# Fitting a nanobody to the helical face of YoeB

The surface this nanobody covers is formed mainly by two helices, which mix hydrophobic and charged side chains, and a neighbouring strand. It belongs to the putative mRNA interferase YoeB from Bacteroidota.

Target sequence: MGRYSVTVTDKAKKDLSYLHKSGGKSLLKRIERIFEELGENPYSGIGKPEQLKNNLAGLWSRRIDKKHRLVYQIIEQTVTVVVIAARGHYDDK

Starting nanobody: EVQLVESGGGLVQPGGSLRLSCAASGFTFTLGSAIGWVRRAPGKGEELVARLSILLDYTSYADSVKGRFTISADISKNTAYLQMNSLRVEDTAVYYCARLSLSEPSGGDVIDYWGQGTLVTVSS

Computed backbone of the complex, before any changes:
Amino acid sequence: MGRYSVTVTDKAKKDLSYLHKSGGKSLLKRIERIFEELGENPYSGIGKPEQLKNNLAGLWSRRIDKKHRLVYQIIEQTVTVVVIAARGHYDDK
Amino acid sequence: EVQLVESGGGLVQPGGSLRLSCAASGFTFTLGSAIGWVRRAPGKGEELVARLSILLDYTSYADSVKGRFTISADISKNTAYLQMNSLRVEDTAVYYCARLSLSEPSGGDVIDYWGQGTLVTVSS
Repeated sequence: MGRYSVTVTDKAKKDLSYLHKSGGKSLLKRIERIFEELGENPYSGIGKPEQLKNNLAGLWSRRIDKKHRLVYQIIEQTVTVVVIAARGHYDDK
Repeated sequence: EVQLVESGGGLVQPGGSLRLSCAASGFTFTLGSAIGWVRRAPGKGEELVARLSILLDYTSYADSVKGRFTISADISKNTAYLQMNSLRVEDTAVYYCARLSLSEPSGGDVIDYWGQGTLVTVSS
């Protein structure tokens, strides 16, 4: 497949900057690797890529660390990945 | 073919400044790219002096250059830069632009590719 264009919402960039402050260089490198993979093949890579269901149908997630996932949309019409957020899940409680 | 071509080196007096450039071809810097500048002084090993995360606009520097050097990149020109200020004789080295490997999840930095280097000489 061809290379995807990867874009990041303002919310996602803020989320990722916040996580980087707490996670250090190892977390930064993991985030960078995920973004490179999204550009090459957004359907596979580290962090267990999976398609979200129900209210979030059509979106994808990858695990960033123990508590957070990267949420993104794959738009085949424009060969683009839009990274929407980096979110905590139920395990945060 | 992947290439990194450095330029901007030269002879400069202590306290002076130089701006190094690194033009990439055969691949494109992306938001996920990690870029570094590495130097080799005569008789010494490699030192990663600066690292840039394009995505987060996050930079880190070796203690030896902190406060004096600034790494940056212009994605639209597929070019990285190193602004070197307040240069010292010990900054004399061949400077290499590097694309850093993202295959290793550890905190260490492994170089995928580097260029031919550009010589910086700091002398009175």

All structures and effects on binding described here are computer predictions, not laboratory measurements. Numbering is sequential along each chain, and residues belong to the nanobody unless labelled as the target's. Each variant is built from and compared with the current lead, initially the starting nanobody. CDR1, CDR2 and CDR3 are its binding loops.

## Around target E32 and F35

Problem: In CDR2, S53 rests on target L28 and hydrogen-bonds to target E32. In CDR3, G108 makes a backbone hydrogen bond to target K29. What do S53F and G108V do?

Solution: The pair is predicted to be harmful. No reliable binding pose emerges, perhaps partly because phenylalanine lacks serine's hydroxyl.

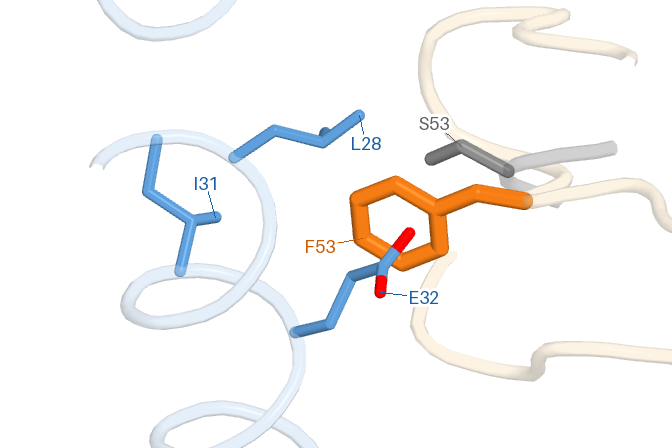
S53F beside target L28, I31 and E32, with the old side chain gray, the new one orange and target residues blue. Each close-up shows one of several predicted models, with close polar atoms joined by dashes; the description keeps to bonds found in a majority of the models.

Problem: In CDR1, L31 grazes target V6 and V8, while G32 grazes target E32, F35 and E36. How do L31P and G32A fare?

Solution: They are predicted to be harmful, leaving the nanobody's placement uncertain. Such faint contacts do not explain why.

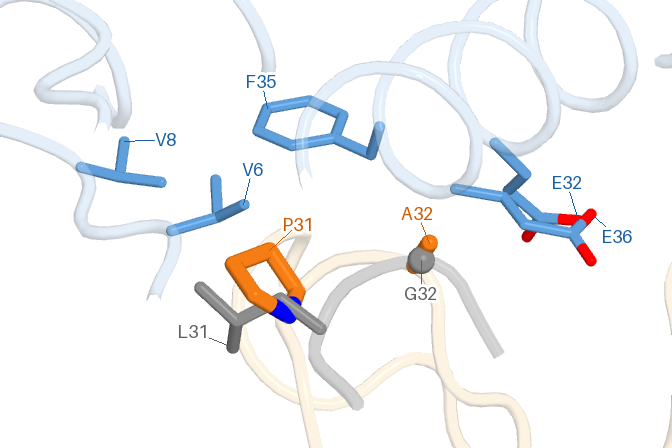
G32A and L31P near target V6, V8, E32, F35 and E36.

Problem: A34 brushes target E32, L55 lies against target F35, and S103 makes a backbone hydrogen bond to target R33. What follows from A34F, L55I and S103K?

Solution: This variant is predicted to be harmful. Its contacts are unresolved, though isoleucine's branching may fit the target's aromatic ring less well.

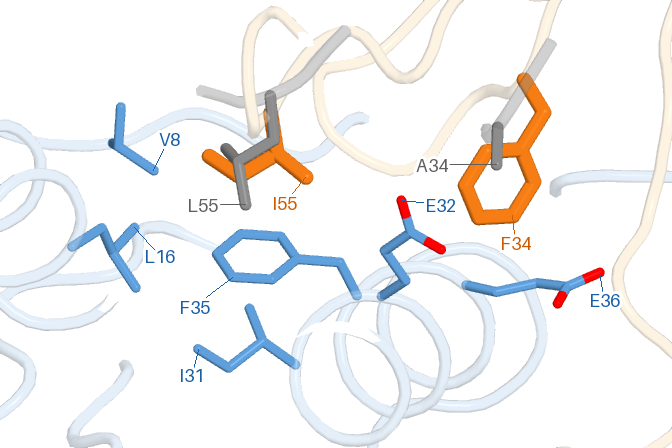
L55I and A34F near target E32, F35 and E36.

Problem: T30 skims target R3, L56 nestles against target L16, H20 and L28, and E104 has a backbone hydrogen bond to target K29. What about T30R, L56V and E104I?

Solution: The prediction is harmful, with no dependable pose. Valine may be too short to span leucine's patch.

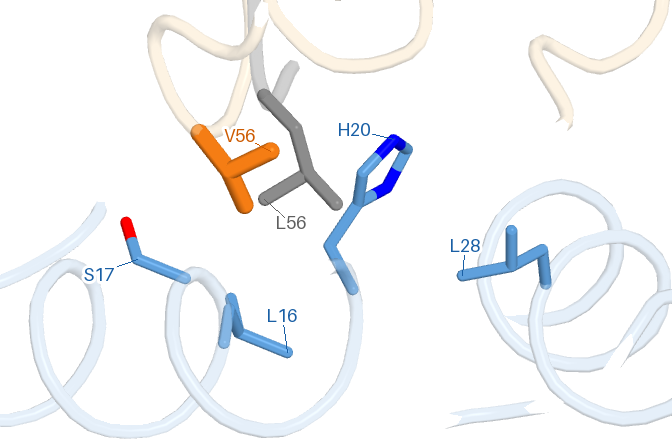
L56V among target L16, S17, H20 and L28.

Problem: G32 and A34 both lightly touch target E32, and G32 also borders target F35 and E36. How do G32S and A34R perform?

Solution: Together they are predicted to be harmful. The complex is poorly defined, so a positive charge near these glutamates is apparently insufficient.

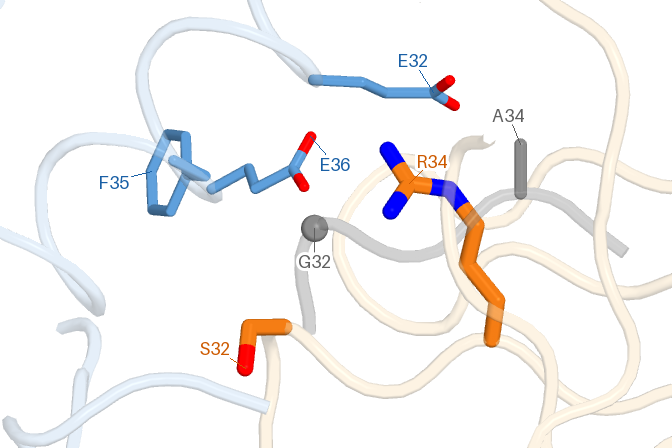
G32S and A34R facing target E32, F35 and E36.

## The CDR2 patch and nearby charges

Problem: R51 forms a salt bridge with target E32, close to the like-charged target K25. D109 pairs with that lysine, and L55 contacts target F35. What do R51Y, L55M and D109R do?

Solution: The combination is predicted to be harmful. No clear pose appears, plausibly because neither salt bridge can survive.

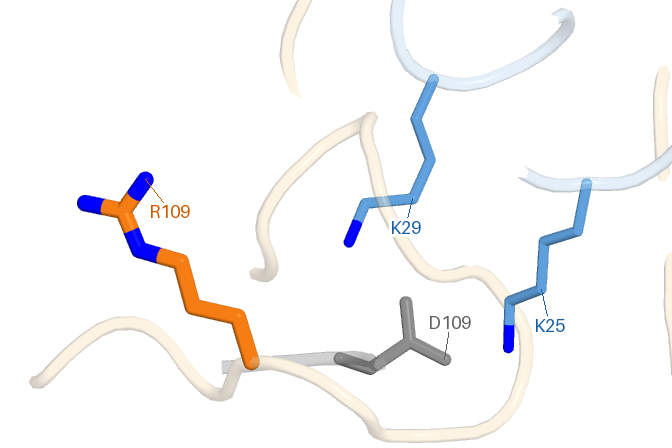
D109R, overlaid on the lead's pose, near target K25 and K29.

Problem: L56 and Y58 share target H20 and L28, L56 also reaches target L16, and G108 has its backbone bond to target K29. What comes of L56S, Y58W and G108Y?

Solution: These mutations are predicted to be harmful. The arrangement is uncertain, but small, polar serine probably sacrifices hydrophobic contact.

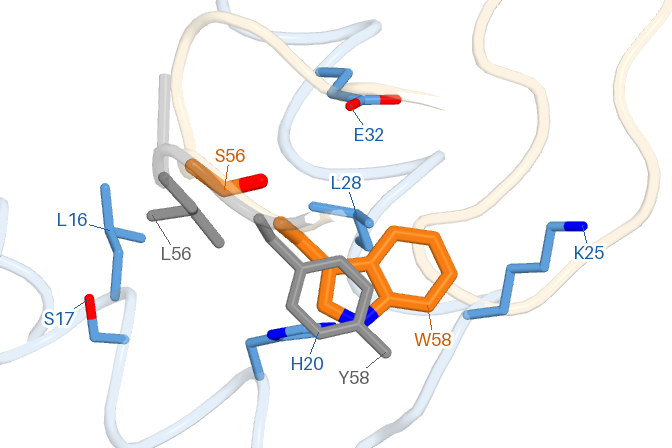
L56S and Y58W, overlaid on the lead's pose, near target L16, H20 and L28.

Problem: Y58 leans on target H20 and L28, and D109 pairs with target K25. How do Y58F and D109S fare?

Solution: Their predicted effect is harmful, without a trustworthy pose. Losing aspartate's charge may matter, although this cannot be separated from losing tyrosine's hydroxyl.

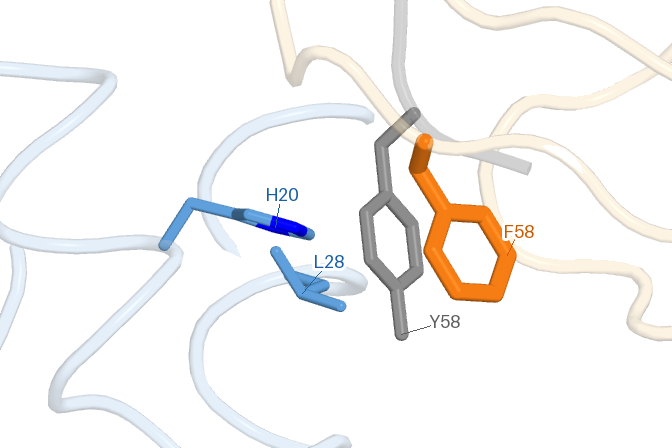
Y58F beside target H20 and L28.

Problem: G32 skirts target E32, F35 and E36, while S53 touches target L28 and bonds to target E32. What happens with G32S and S53F?

Solution: The variant is predicted to be harmful and cannot be placed reliably. Both mutations appeared in earlier setbacks, but neither is tested alone.

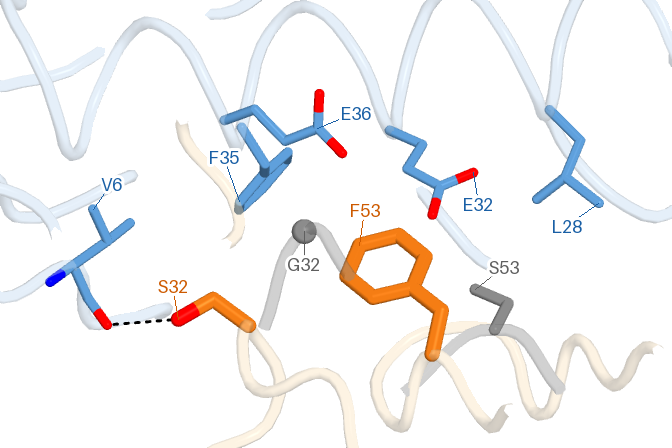
S53F and G32S near target L28, E32, F35 and E36.

Problem: R51 pairs with target E32, L55 meets target F35, and Y58 covers target H20 and L28. What do R51L, L55T and Y58P do?

Solution: This remodelling is predicted to be harmful. No convincing pose forms; the missing charge, reduced hydrophobic surface or proline's backbone constraint could each contribute.

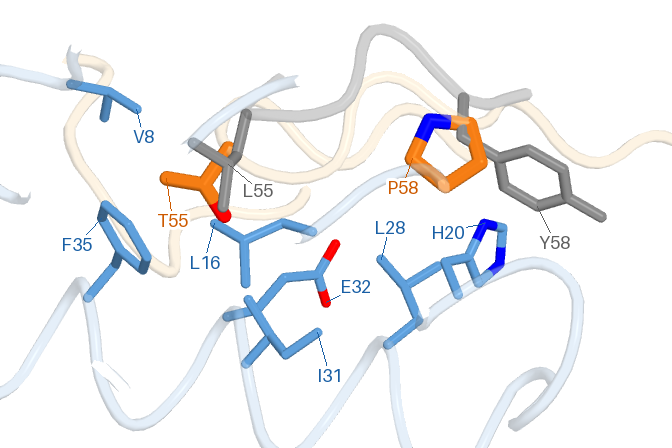
L55T and Y58P, overlaid on the lead's pose, near target H20, L28 and F35.

## Along the helix from target K29 to E36

Problem: S53 contacts target L28 and E32, and L102 in CDR3 lies across target E32, R33 and E36. What about S53Y and L102D?

Solution: The pair is predicted to be harmful, with unresolved contacts. Tyrosine may crowd serine's site, and the target's glutamates may repel aspartate.

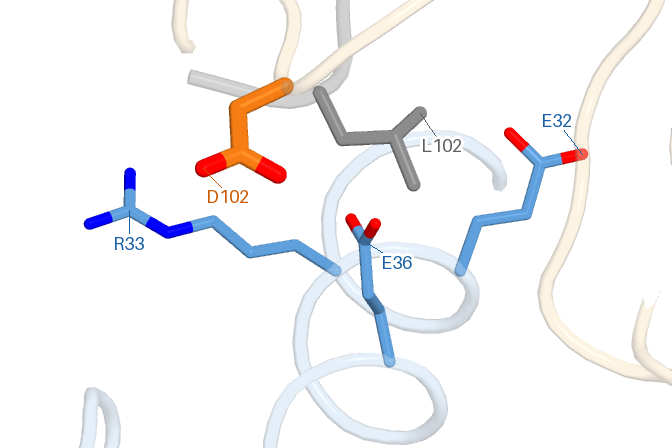
L102D, overlaid on the lead's pose, near target E32, R33 and E36.

Problem: Y58 sits against target H20 and L28, and L102 against target E32, R33 and E36. How do Y58V and L102V perform?

Solution: They are predicted to be helpful, and both enter the current lead. V58 keeps tyrosine's partners, while V102 and R51 now press against target K29. S103 loses its backbone bond to target R33. Smaller hydrophobic side chains may let the loops settle better, though neither valine can be credited alone.

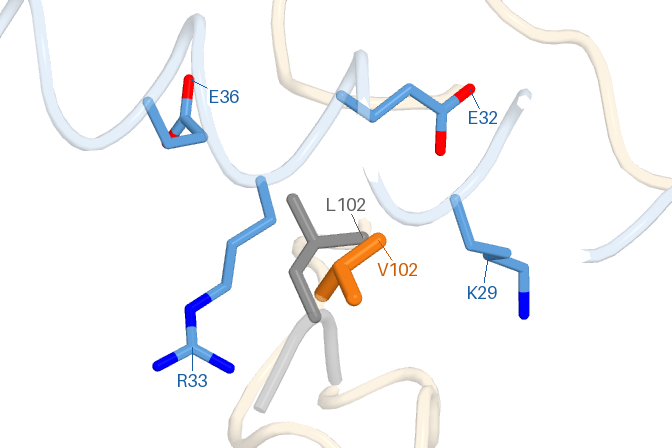
L102V beside target K29, E32, R33 and E36.

Problem: G32 grazes target E32, F35 and E36, A34 now lacks a consistent partner, and G107 makes a backbone hydrogen bond to target K29. What follows from G32Q, A34K and G107L?

Solution: The trio is predicted to be helpful and is carried forward. Q32 fits against target V6 and F35, hydrogen-bonding to the latter's backbone. K34 lies along target E32 and forms a salt bridge with target E36, while L107 rests on target K29.

V102 gains a backbone hydrogen bond to target E36, T30 loses its hydrogen bond to that residue, and L56 leaves target L28. The added packing and charge pairing probably outweigh these losses.

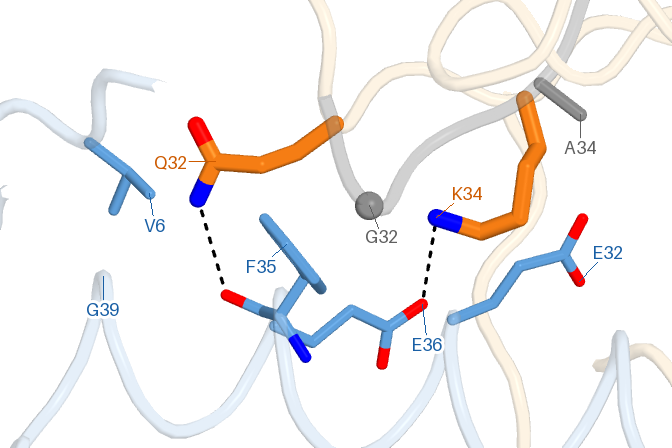
G32Q and A34K near target V6, E32, F35 and E36.

Problem: Q32 contacts target V6 and F35, bonding to the latter's backbone. R51 pairs with target E32 and touches target K29 despite their like charges. What do Q32M and R51D do?

Solution: They are predicted to be very harmful, with no reliable pose. Methionine cannot donate glutamine's hydrogen bond, and aspartate likely repels target E32.

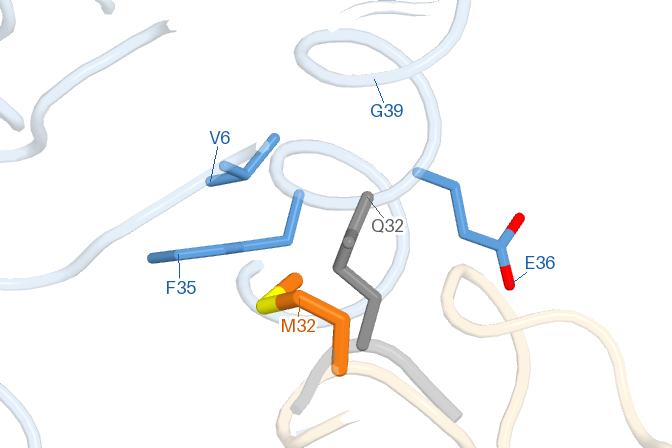
Q32M, overlaid on the lead's pose, near target V6 and F35.

## The CDR3 and CDR1 flanks

Problem: In the current lead, E104 touches target I46, while P105 has no persistent contact. How do E104R and P105D fare?

Solution: The predicted effect is helpful, so both are kept. R104 contacts target R33 as well as target I46, and L107 also gains target R33. Arginine's length may extend the packing; D105 still has no steady partner, so contacts cannot explain any contribution from it.

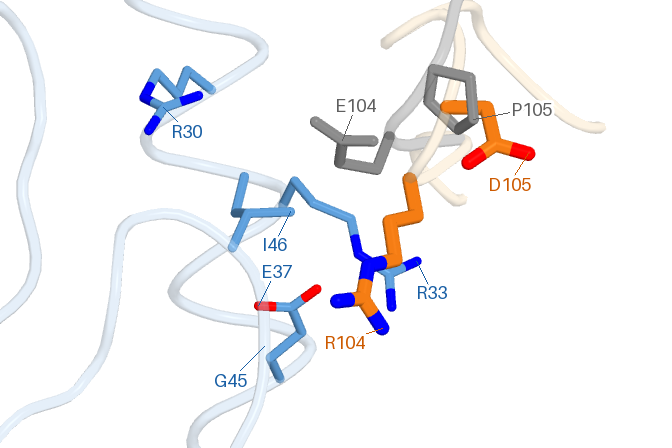
E104R and P105D near target R33, E37 and I46.

Problem: Q32 engages target V6 and F35, K34 meets target E32 and E36, and L107 now covers target R30 and R33. What happens with Q32N, K34S and L107G?

Solution: Shortening all three is predicted to be severely harmful. The placement becomes uncertain, probably because the salt bridge and much of the packing disappear together.

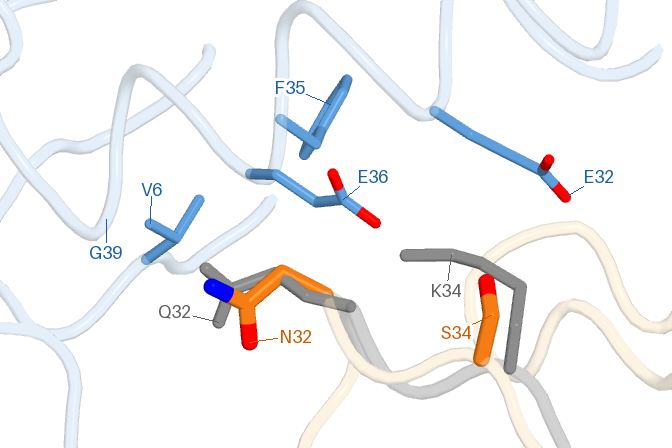
Q32N and K34S near target V6, E32, F35 and E36.

Problem: R104 lies against target R33 and I46, L107 against target R30 and R33, and D109 now pairs with target K29. What comes of R104S, L107K and D109G?

Solution: This variant is predicted to be strongly harmful and lacks a clear pose. Likely causes include reduced packing, a missing salt bridge and lysine placed beside two target arginines.

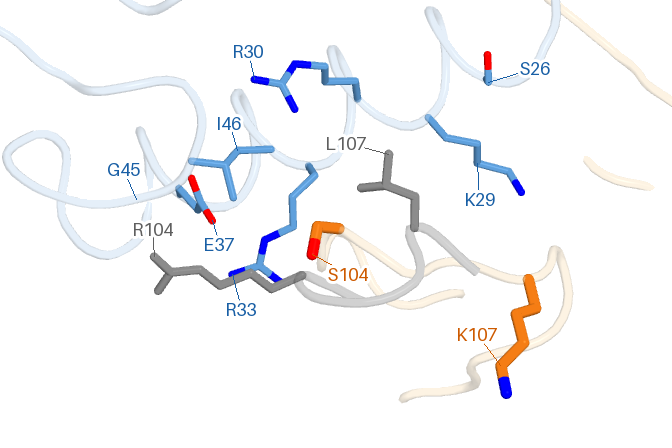
R104S and L107K, overlaid on the lead's pose, near target K29, R30, R33 and I46.

## The whole interface

The best design carries G32Q, A34K, Y58V, L102V, E104R, P105D and G107L. It is predicted to be far better than the starting nanobody, with a confidently modelled interface.

Final nanobody: EVQLVESGGGLVQPGGSLRLSCAASGFTFTLQSKIGWVRRAPGKGEELVARLSILLDVTSYADSVKGRFTISADISKNTAYLQMNSLRVEDTAVYYCARLSVSRDSLGDVIDYWGQGTLVTVSS

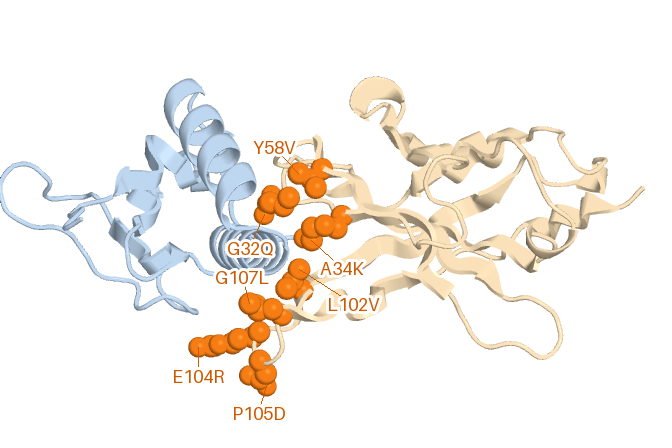
The final complex, with the target pale blue, the nanobody pale orange and mutated side chains as orange spheres.

The predictions favor hydrophobic cover from L31 and L55 on target F35, and from L56 and V58 across target L16, H20 and L28. They favor matched polar partners: Q32 for the backbone of target F35, R51 and a small hydroxyl at S53 for target E32, K34 for target E36, and D109 for target K29. Around target R33, they favor compact V102, long R104 and hydrophobic L107.

They disfavor aromatics at nanobody position 53, acids at 51 or 102, removing D109's negative charge, and shortening Q32, K34 and L107 together. Because every variant combines mutations, these preferences for individual positions remain inferences.